Engineer: The target is the Activator of Hsp90 ATPase homologue 1/2-like C-terminal domain-containing protein from Alphaproteobacteria.

Target sequence: MSDLQLKRVFPVSPEKLFAWVTTPDKLLKWWGPEGVHIPEHNLNLSRTGPWYSIMQNRDGQRFHVSGQVTHVDGPISVGFTWAWHDEVGTRGAESHVTFTIAATEDGAMLLIDHRDLDGSDTAARHEQGWTSTLRKLEAQLAELT

Starting minibinder: QSSKKDRAFARFLARKFLKKIKKGEKPSFKEFSKVLKEARKYLSGKDLKEFKKYLRKNLKKYLKDDPEDRAYFFFAIAQ

Folding the sequences together gives this model.
Amino acid sequence: MSDLQLKRVFPVSPEKLFAWVTTPDKLLKWWGPEGVHIPEHNLNLSRTGPWYSIMQNRDGQRFHVSGQVTHVDGPISVGFTWAWHDEVGTRGAESHVTFTIAATEDGAMLLIDHRDLDGSDTAARHEQGWTSTLRKLEAQLAELT
Amino acid sequence: QSSKKDRAFARFLARKFLKKIKKGEKPSFKEFSKVLKEARKYLSGKDLKEFKKYLRKNLKKYLKDDPEDRAYFFFAIAQ
């Protein structure tokens, strides 16, 4: 099993960053890699329970990811499980994501910890996906300040 | 427009990668990302669109058993 970690600092309070990474209307502005939109979902990381999203890329292809929100400790952390589904709907290998927020001198830092990934190539895939996704979040929060 | 030589080179990189998978190697996302990066240096516009179509068609059956591979490989192609 492999883990990945990504850190980004944002020029907003910890409470604002937490809202942007957990509430449905804010999540939908940045969820998914660049070029992806979310035609179907029940995405909500602000409470424990199931979540899913259908990610549609620029080629019109759809990919299903789902999980369970396992803890919410605002404004500090949220944890959830993560697994992709195949074309016939079978849920694949499960991994675990934790968002952790810490105050910084000029804003707040988001740590994404994605663990239980099967090998370094799997970690590289998810790292590229999160890096692209985080550019969207960076753009959203930069416009607020 | 990409040149005929550029299109041939990009196709060669893709075939080299695909040949490994056809022989039974597990698809490597790190290697595939390098193929895409190199191909984007030489292709643009319609030629890049056709190259992406070639990749999607040739990878579909080899990725069907791994939904993470399917998602991320196709995200990378669509970028």
């Amino acid at each position: 099993m492999s883990d990945l970690q990504l850190k980004r600092v944002f020029p907003v309070s910890p409470e604002k960053l937490f809202a942007w990474v957990t509430t449905p209307d804010k999540l939908l502005k940045w969820w998914g890699p660049e070029g992806v939109h979310i035609p179907e979902h029940n995405l909500n990381l602000s409470r424990t329970g199931p979540w899913y999203s259908i990610m549609q890329n620029r080629d019109g292809q759809r990919f299903h990811v789902s999980g369970q929100v396992t803890h919410v400790d605002g404004p500090i952390s949220v944890g959830f499980t993560w697994a992709w589904h195949d074309e016939v709907g079978t849920r694949g290998a499960e991994s675990h994501v934790t968002f952790t927020i810490a105050a910084t001198e000029d804003g707040a830092m988001l740590l994404i910890d994605h663990r239980d990934l099967d090998g370094s190539d799997t970690a590289a895939r998810h790292e590229q996906g999160w890096t692209s996704t985080l550019r969207k979040l960076e753009a959203q929060l930069a416009e607020l300040t | 427009q990409s040149s005929k030589k550029d299109r041939a080179f990009a196709r060669f990189l893709a075939r080299k990668f695909l040949k490994k998978i056809k022989k039974g190697e597990k698809p490597s996302f790190k290697e595939f990302s390098k193929v895409l990066k190199e191909a984007r240096k030489y292709l643009s516009g319609k030629d890049l669109k056709e190259f992406k179509k070639y990749l999607r068609k040739n990878l579909k059956k080899y990725l069907k058993d791994d939904p993470e591979d399917r998602a991320y490989f196709f995200f990378a192609i669509a970028q």

Analyst: All structures and binding effects here are computed, so experiments might show something different.

Engineer: What happens with A71G and Y72F in the binder's fourth helix?

Analyst: Ala71 sits against the target's Phe63 and Trp84, and Tyr72 against its Trp84, Arg125 and His126. Computed binding goes down sharply, and the mutant cannot be placed reliably. Glycine may loosen the helix, while phenylalanine lacks tyrosine's polar tip. Either could be responsible.

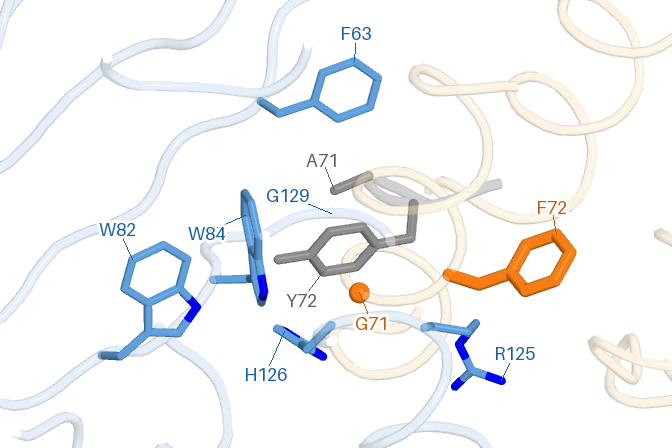
Y72F and A71G near the target's Phe63, Trp84, Arg125 and His126, with old side chains gray, new ones orange and target residues blue. Here and below, any dashes link polar atoms that lie close in one sampled model; the discussion ignores those that don't recur across predictions.

Engineer: How about S28N with Y72N?

Analyst: Ser28, in a binder loop, grazes the target's Asp121, while Tyr72 lies against its Trp84, Arg125 and His126. This mutant is predicted to bind far worse, with no clear binding mode. Asparagine probably cannot replace a ring's broad contact with those large side chains.

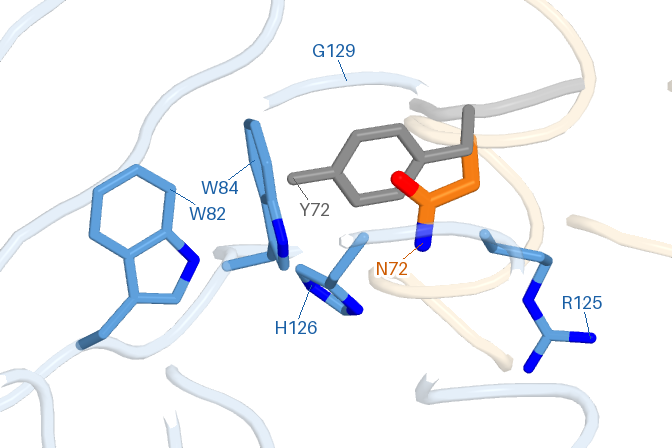
Y72N beside the target's Trp84, Arg125 and His126.

Engineer: And E68A with A71L?

Analyst: Glu68, also in the fourth helix, touches the target's Trp84 and His126 and forms a salt bridge with its Arg125. Ala71 meets the target's Phe63 and Trp84. Predicted affinity decreases greatly, leaving the placement uncertain. Alanine removes a charge pair, and leucine may be too bulky against the aromatic rings.

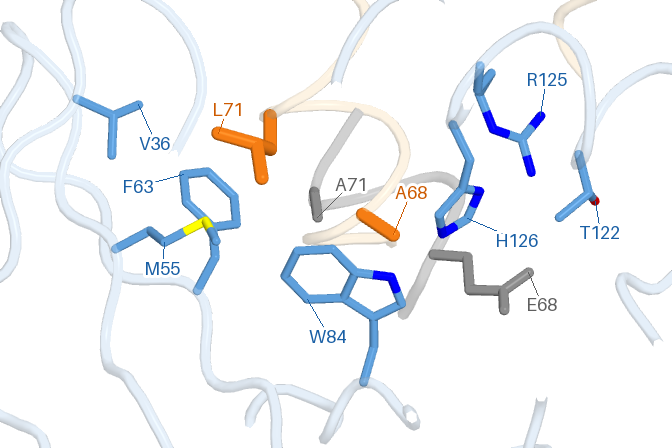
E68A and A71L with the target's Phe63, Trp84, Arg125 and His126.

Engineer: What does S28N do alongside A76E?

Analyst: Ser28 and the fourth helix's Ala76 only brush the target, at Asp121 and Gln128 respectively. The pair is expected to enhance affinity and becomes the parent. Asn28 still makes little contact, but Glu76 reaches far enough to hydrogen bond with the target's Gln128. That may explain the gain, though neither substitution appears alone.

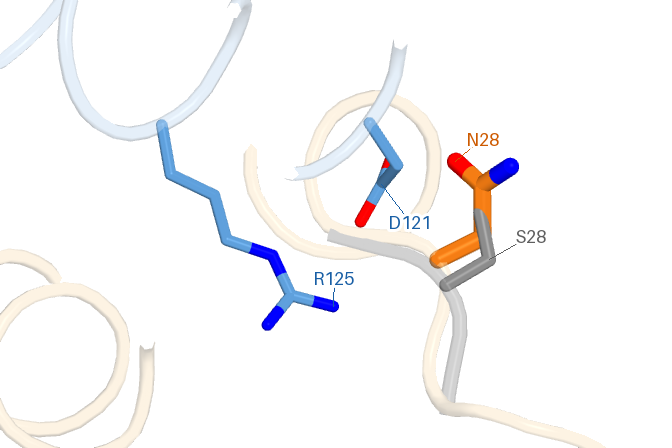
S28N near the target's Asp121 and Arg125.

Engineer: From that parent, what about D69A and E76L?

Analyst: Asp69 hydrogen bonds to the target's Thr122 and forms a salt bridge with its Arg125, while Glu76 bonds to its Gln128. Computed binding goes down steeply, and no dependable complex emerges. Neither new side chain can make those polar interactions, but their separate effects are unclear.

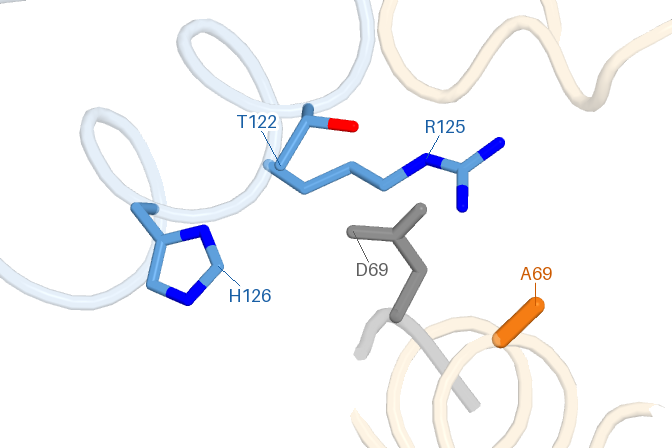
D69A, overlaid on the parent's pose, near the target's Thr122, Arg125 and His126.

Engineer: How do N28D and D66S fare?

Analyst: Both are in binder loops, with Asn28 skimming the target's Asp121 and Asp66 making no lasting contact. The mutant is predicted to bind much worse, and its position is unresolved. Asp28 could repel the target's Asp121, and losing Asp66 might disturb the start of the fourth helix.

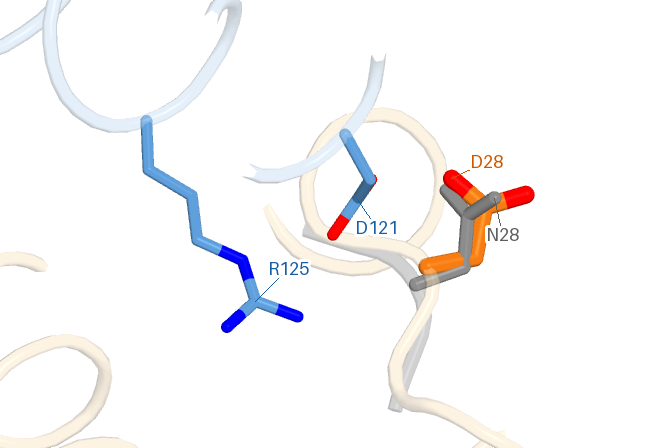
N28D, overlaid on the parent's pose, near the target's Asp121 and Arg125.

Engineer: Suppose D69A is paired with Y72H.

Analyst: Asp69 engages the target's Thr122 and Arg125, and Tyr72 touches its Trp84, Arg125, His126 and Gly129. Predicted affinity increases greatly, making this the parent. Ala69 keeps only contact with the target's Arg125, which gains a salt bridge to the binder's Glu68. His72 retains all of tyrosine's partners except Gly129. A compact, polar ring may suit this partly aromatic, partly charged site, though the credit cannot be divided. Evidently the design can do without Asp69, which casts suspicion on E76L in the earlier pairing.

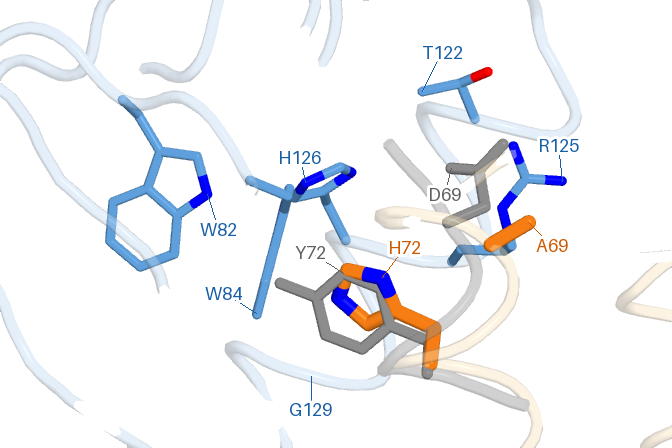
Y72H and D69A with the target's Trp84, Thr122, Arg125, His126 and Gly129.

Engineer: What comes of A69G and I77S?

Analyst: Ala69 rests on the target's Arg125, and Ile77 just reaches its Asp59. These substitutions are expected to reduce affinity severely, with no trustworthy arrangement of the chains. Both residues favor a helix less than those they replace, so the fourth helix may become less stable.

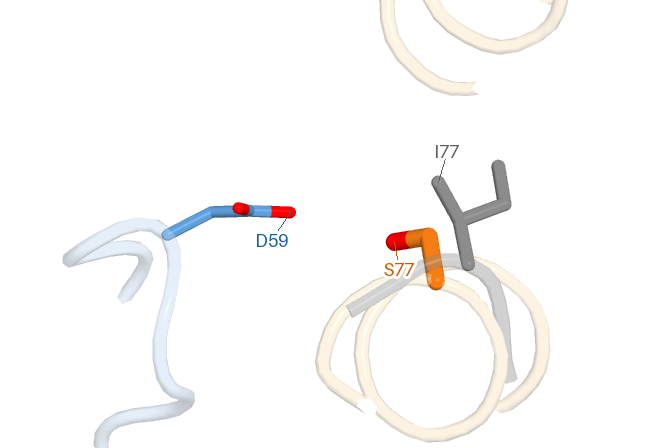
I77S, overlaid on the parent's pose, near the target's Asp59.

Engineer: And D65G with E68D?

Analyst: Asp65 is in a loop with no persistent target contact, whereas Glu68 meets the target's Trp84, Arg125 and His126. Computed binding stays about level, so the parent stands. Asp68 keeps the Trp84 contact and Arg125 salt bridge and hydrogen bonds to His126. The binder's Asn28 gains a bond to the target's Asp121, but its Phe29 loses contact with the target's Ala124. Such gains and losses may cancel.

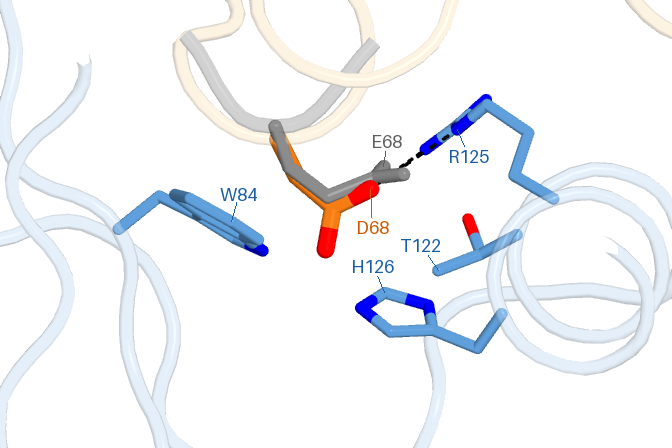
E68D among the target's Trp84, Thr122, Arg125 and His126.

Engineer: What about E68G with A78V?

Analyst: Glu68 bridges to the target's Arg125, and Ala78, near the end of the fourth helix, lies against its Asn57. Predicted affinity decreases sharply, and the binder finds no convincing position. Glycine gives up the charge and adds flexibility, while branched valine may crowd the target's strand.

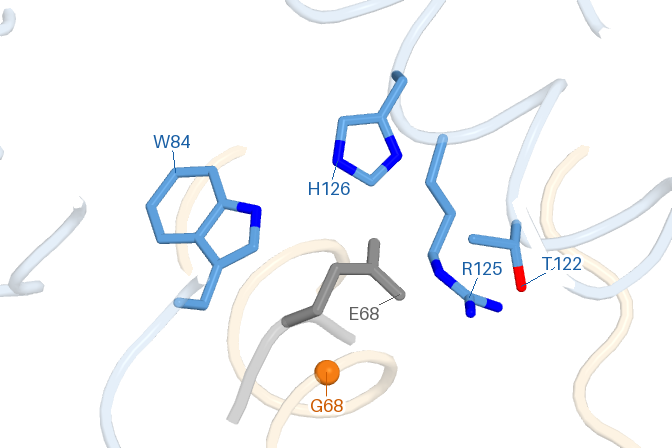
E68G, overlaid on the parent's pose, near the target's Trp84, Arg125 and His126.

Engineer: How does E68D combine with F75I?

Analyst: Glu68 contacts the target's Trp84, Arg125 and His126, and Phe75 spreads across its Pro33, Val36, Met55, Asn57, Phe63 and Trp84. The mutant is predicted to bind better and takes over as parent. Asp68 again bonds to the target's His126, and Asn28 to its Asp121. Ile75 touches only the target's Pro33, Val36 and Phe63. Since E68D makes little difference alongside D65G, isoleucine may help by fitting this hydrophobic patch more comfortably, although its narrower contacts do not establish that.

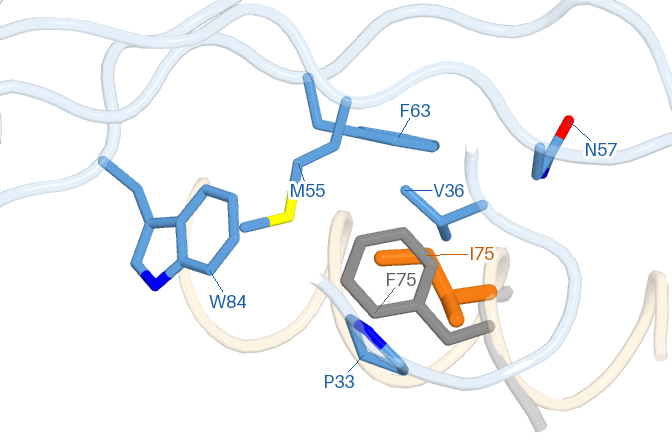
F75I with the target's Pro33, Val36, Met55, Asn57, Phe63 and Trp84.

Engineer: What follows from P67L and D68E?

Analyst: Pro67, at the start of the fourth helix, lies along the target's Trp84, His85 and Asp86, and Asp68 bonds to its Arg125 and His126. Computed binding goes down a long way. Leu67 touches only Asp86, and Glu68 keeps the salt bridge but loses the His126 hydrogen bond. The binder's Asn28 and Arg70 also lose contacts. Earlier parents carry Glu68, so the loss of proline's compact, rigid ring is the likelier cause.

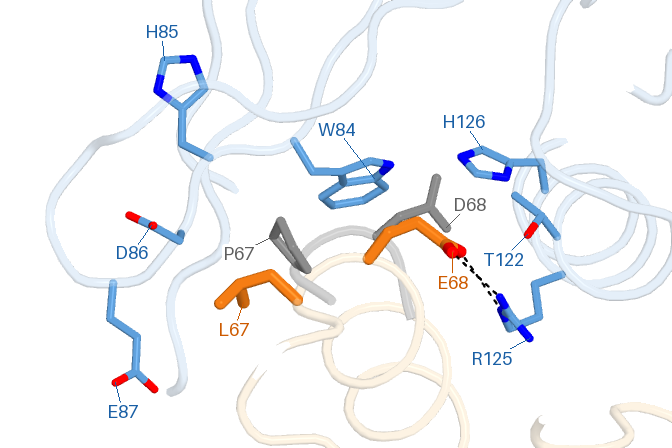
D68E and P67L with the target's Trp84, His85, Asp86, Arg125 and His126.

Engineer: And R70A with E76A?

Analyst: Arg70 leans on the target's Phe63 and forms a salt bridge with its Glu87, while Glu76 bonds to its Gln128. Predicted affinity is essentially unchanged, and the parent stays. The alanines only graze Phe63 and Gln128, but the binder's Ser33 now hydrogen bonds to the target's Gln128, perhaps compensating. Neither long side chain seems essential here.

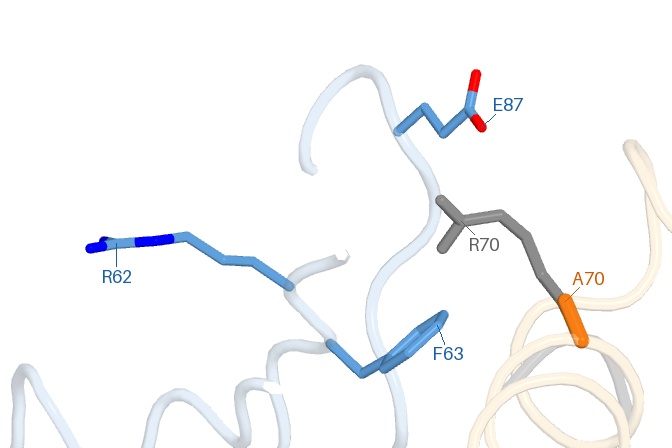
R70A near the target's Arg62, Phe63 and Glu87.

Engineer: What do P67Y and D68L do?

Analyst: Pro67 contacts the target's Trp84, His85 and Asp86, and Asp68 its Trp84, Arg125 and His126. They are expected to reduce affinity greatly, leaving no credible bound structure. Tyrosine may be too large for proline's place, and leucine offers neither a salt bridge nor a hydrogen bond.

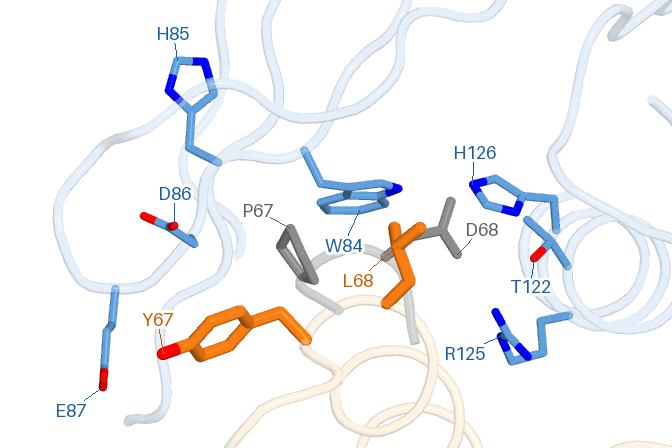
P67Y and D68L with the target's Trp84, His85, Asp86, Arg125 and His126.

Engineer: How about K37D with R70A?

Analyst: Lys37, in the second helix, has no regular target partner, and Arg70 meets the target's Phe63 and Glu87. The mutant is predicted to bind about as well as the parent, which is retained. Asp37 makes no steady contact either, and Ala70 brushes the target's Phe63. Again the salt bridge to Glu87 appears dispensable.

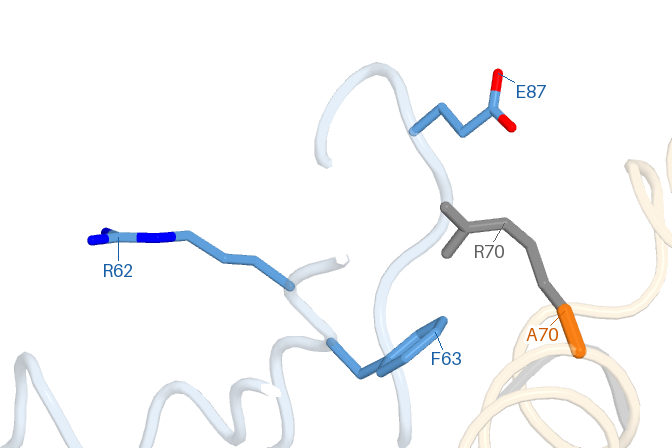
R70A beside the target's Arg62, Phe63 and Glu87.

Engineer: And R70D with E76Q?

Analyst: Arg70 pairs with the target's Glu87, and Glu76 with its Gln128. Computed binding goes down drastically, and the placement becomes unreliable. Since alanine is tolerated at both positions, lost contacts are an unlikely explanation. Asp70 probably repels the target's Glu87, though Gln76 may contribute.

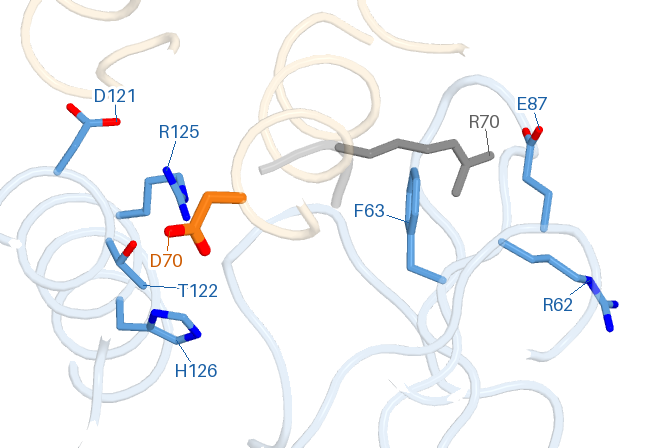
R70D, overlaid on the parent's pose, near the target's Arg62, Phe63 and Glu87.

Engineer: What happens with F74Y and A78V?

Analyst: Phe74 lies against the target's Gln61 and Phe63, with a backbone hydrogen bond to its Asn57. Ala78 touches the target's Asn57 and Asp59. Predicted affinity decreases steeply, with no well-defined complex. Both substitutions add bulk where room may be scarce. Both mutants carrying Val78 fare poorly, but each has a second substitution.

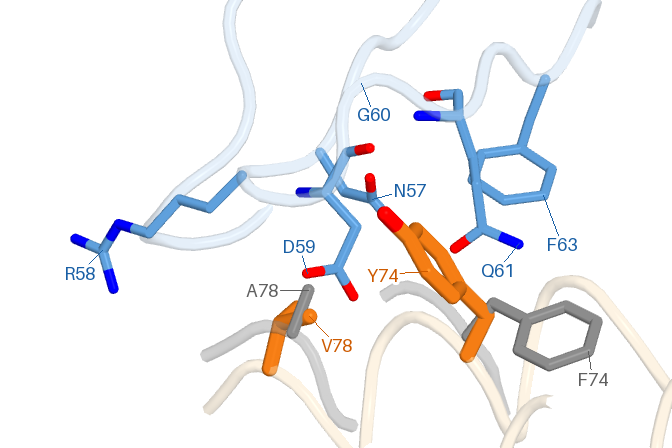
A78V and F74Y, overlaid on the parent's pose, near the target's Asn57, Asp59, Gln61 and Phe63.

Engineer: Which design comes out best overall?

Analyst: The parent carrying S28N, E68D, D69A, Y72H, F75I and A76E. It is predicted to bind far better than the start, with a confidently modelled interface.

Final sequence: QSSKKDRAFARFLARKFLKKIKKGEKPNFKEFSKVLKEARKYLSGKDLKEFKKYLRKNLKKYLKDDPDARAHFFIEIAQ

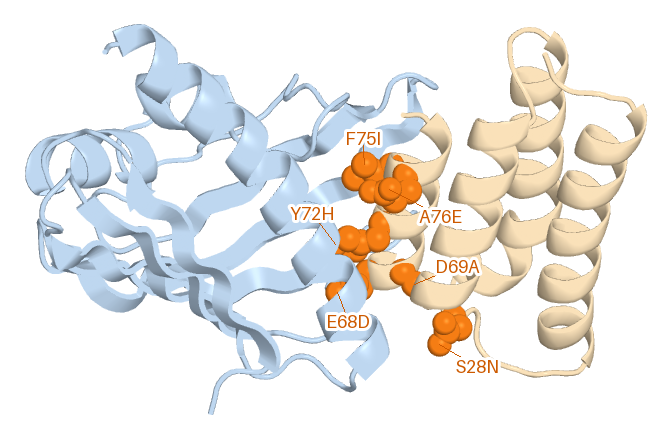
The final complex, with the target pale blue, the binder pale orange and side chains that differ from the start as orange spheres.

Engineer: What does this target want from a binder?

Analyst: The predictions favor an interface carried by the fourth helix, supported by the binder's Asn28 and Phe29 near the target's Asp121. On that helix they favor proline at 67 against the target's Trp84, an acid at 68 for its Arg125, and alanine at 69 with histidine at 72. Phe74 and Ile75 supply hydrophobic contact around the target's Phe63, while small alanines suit 71 and 78. The binder's Arg70 and Glu76 can give way to alanine.

With the caution that substitutions always come in pairs, the predictions argue against glycine within this helix, added bulk at 67, 71, 74 or 78, an uncharged residue at 68 and leucine at 76. They also disfavor acids at 28 and 70, which face the target's own acidic Asp121 and Glu87.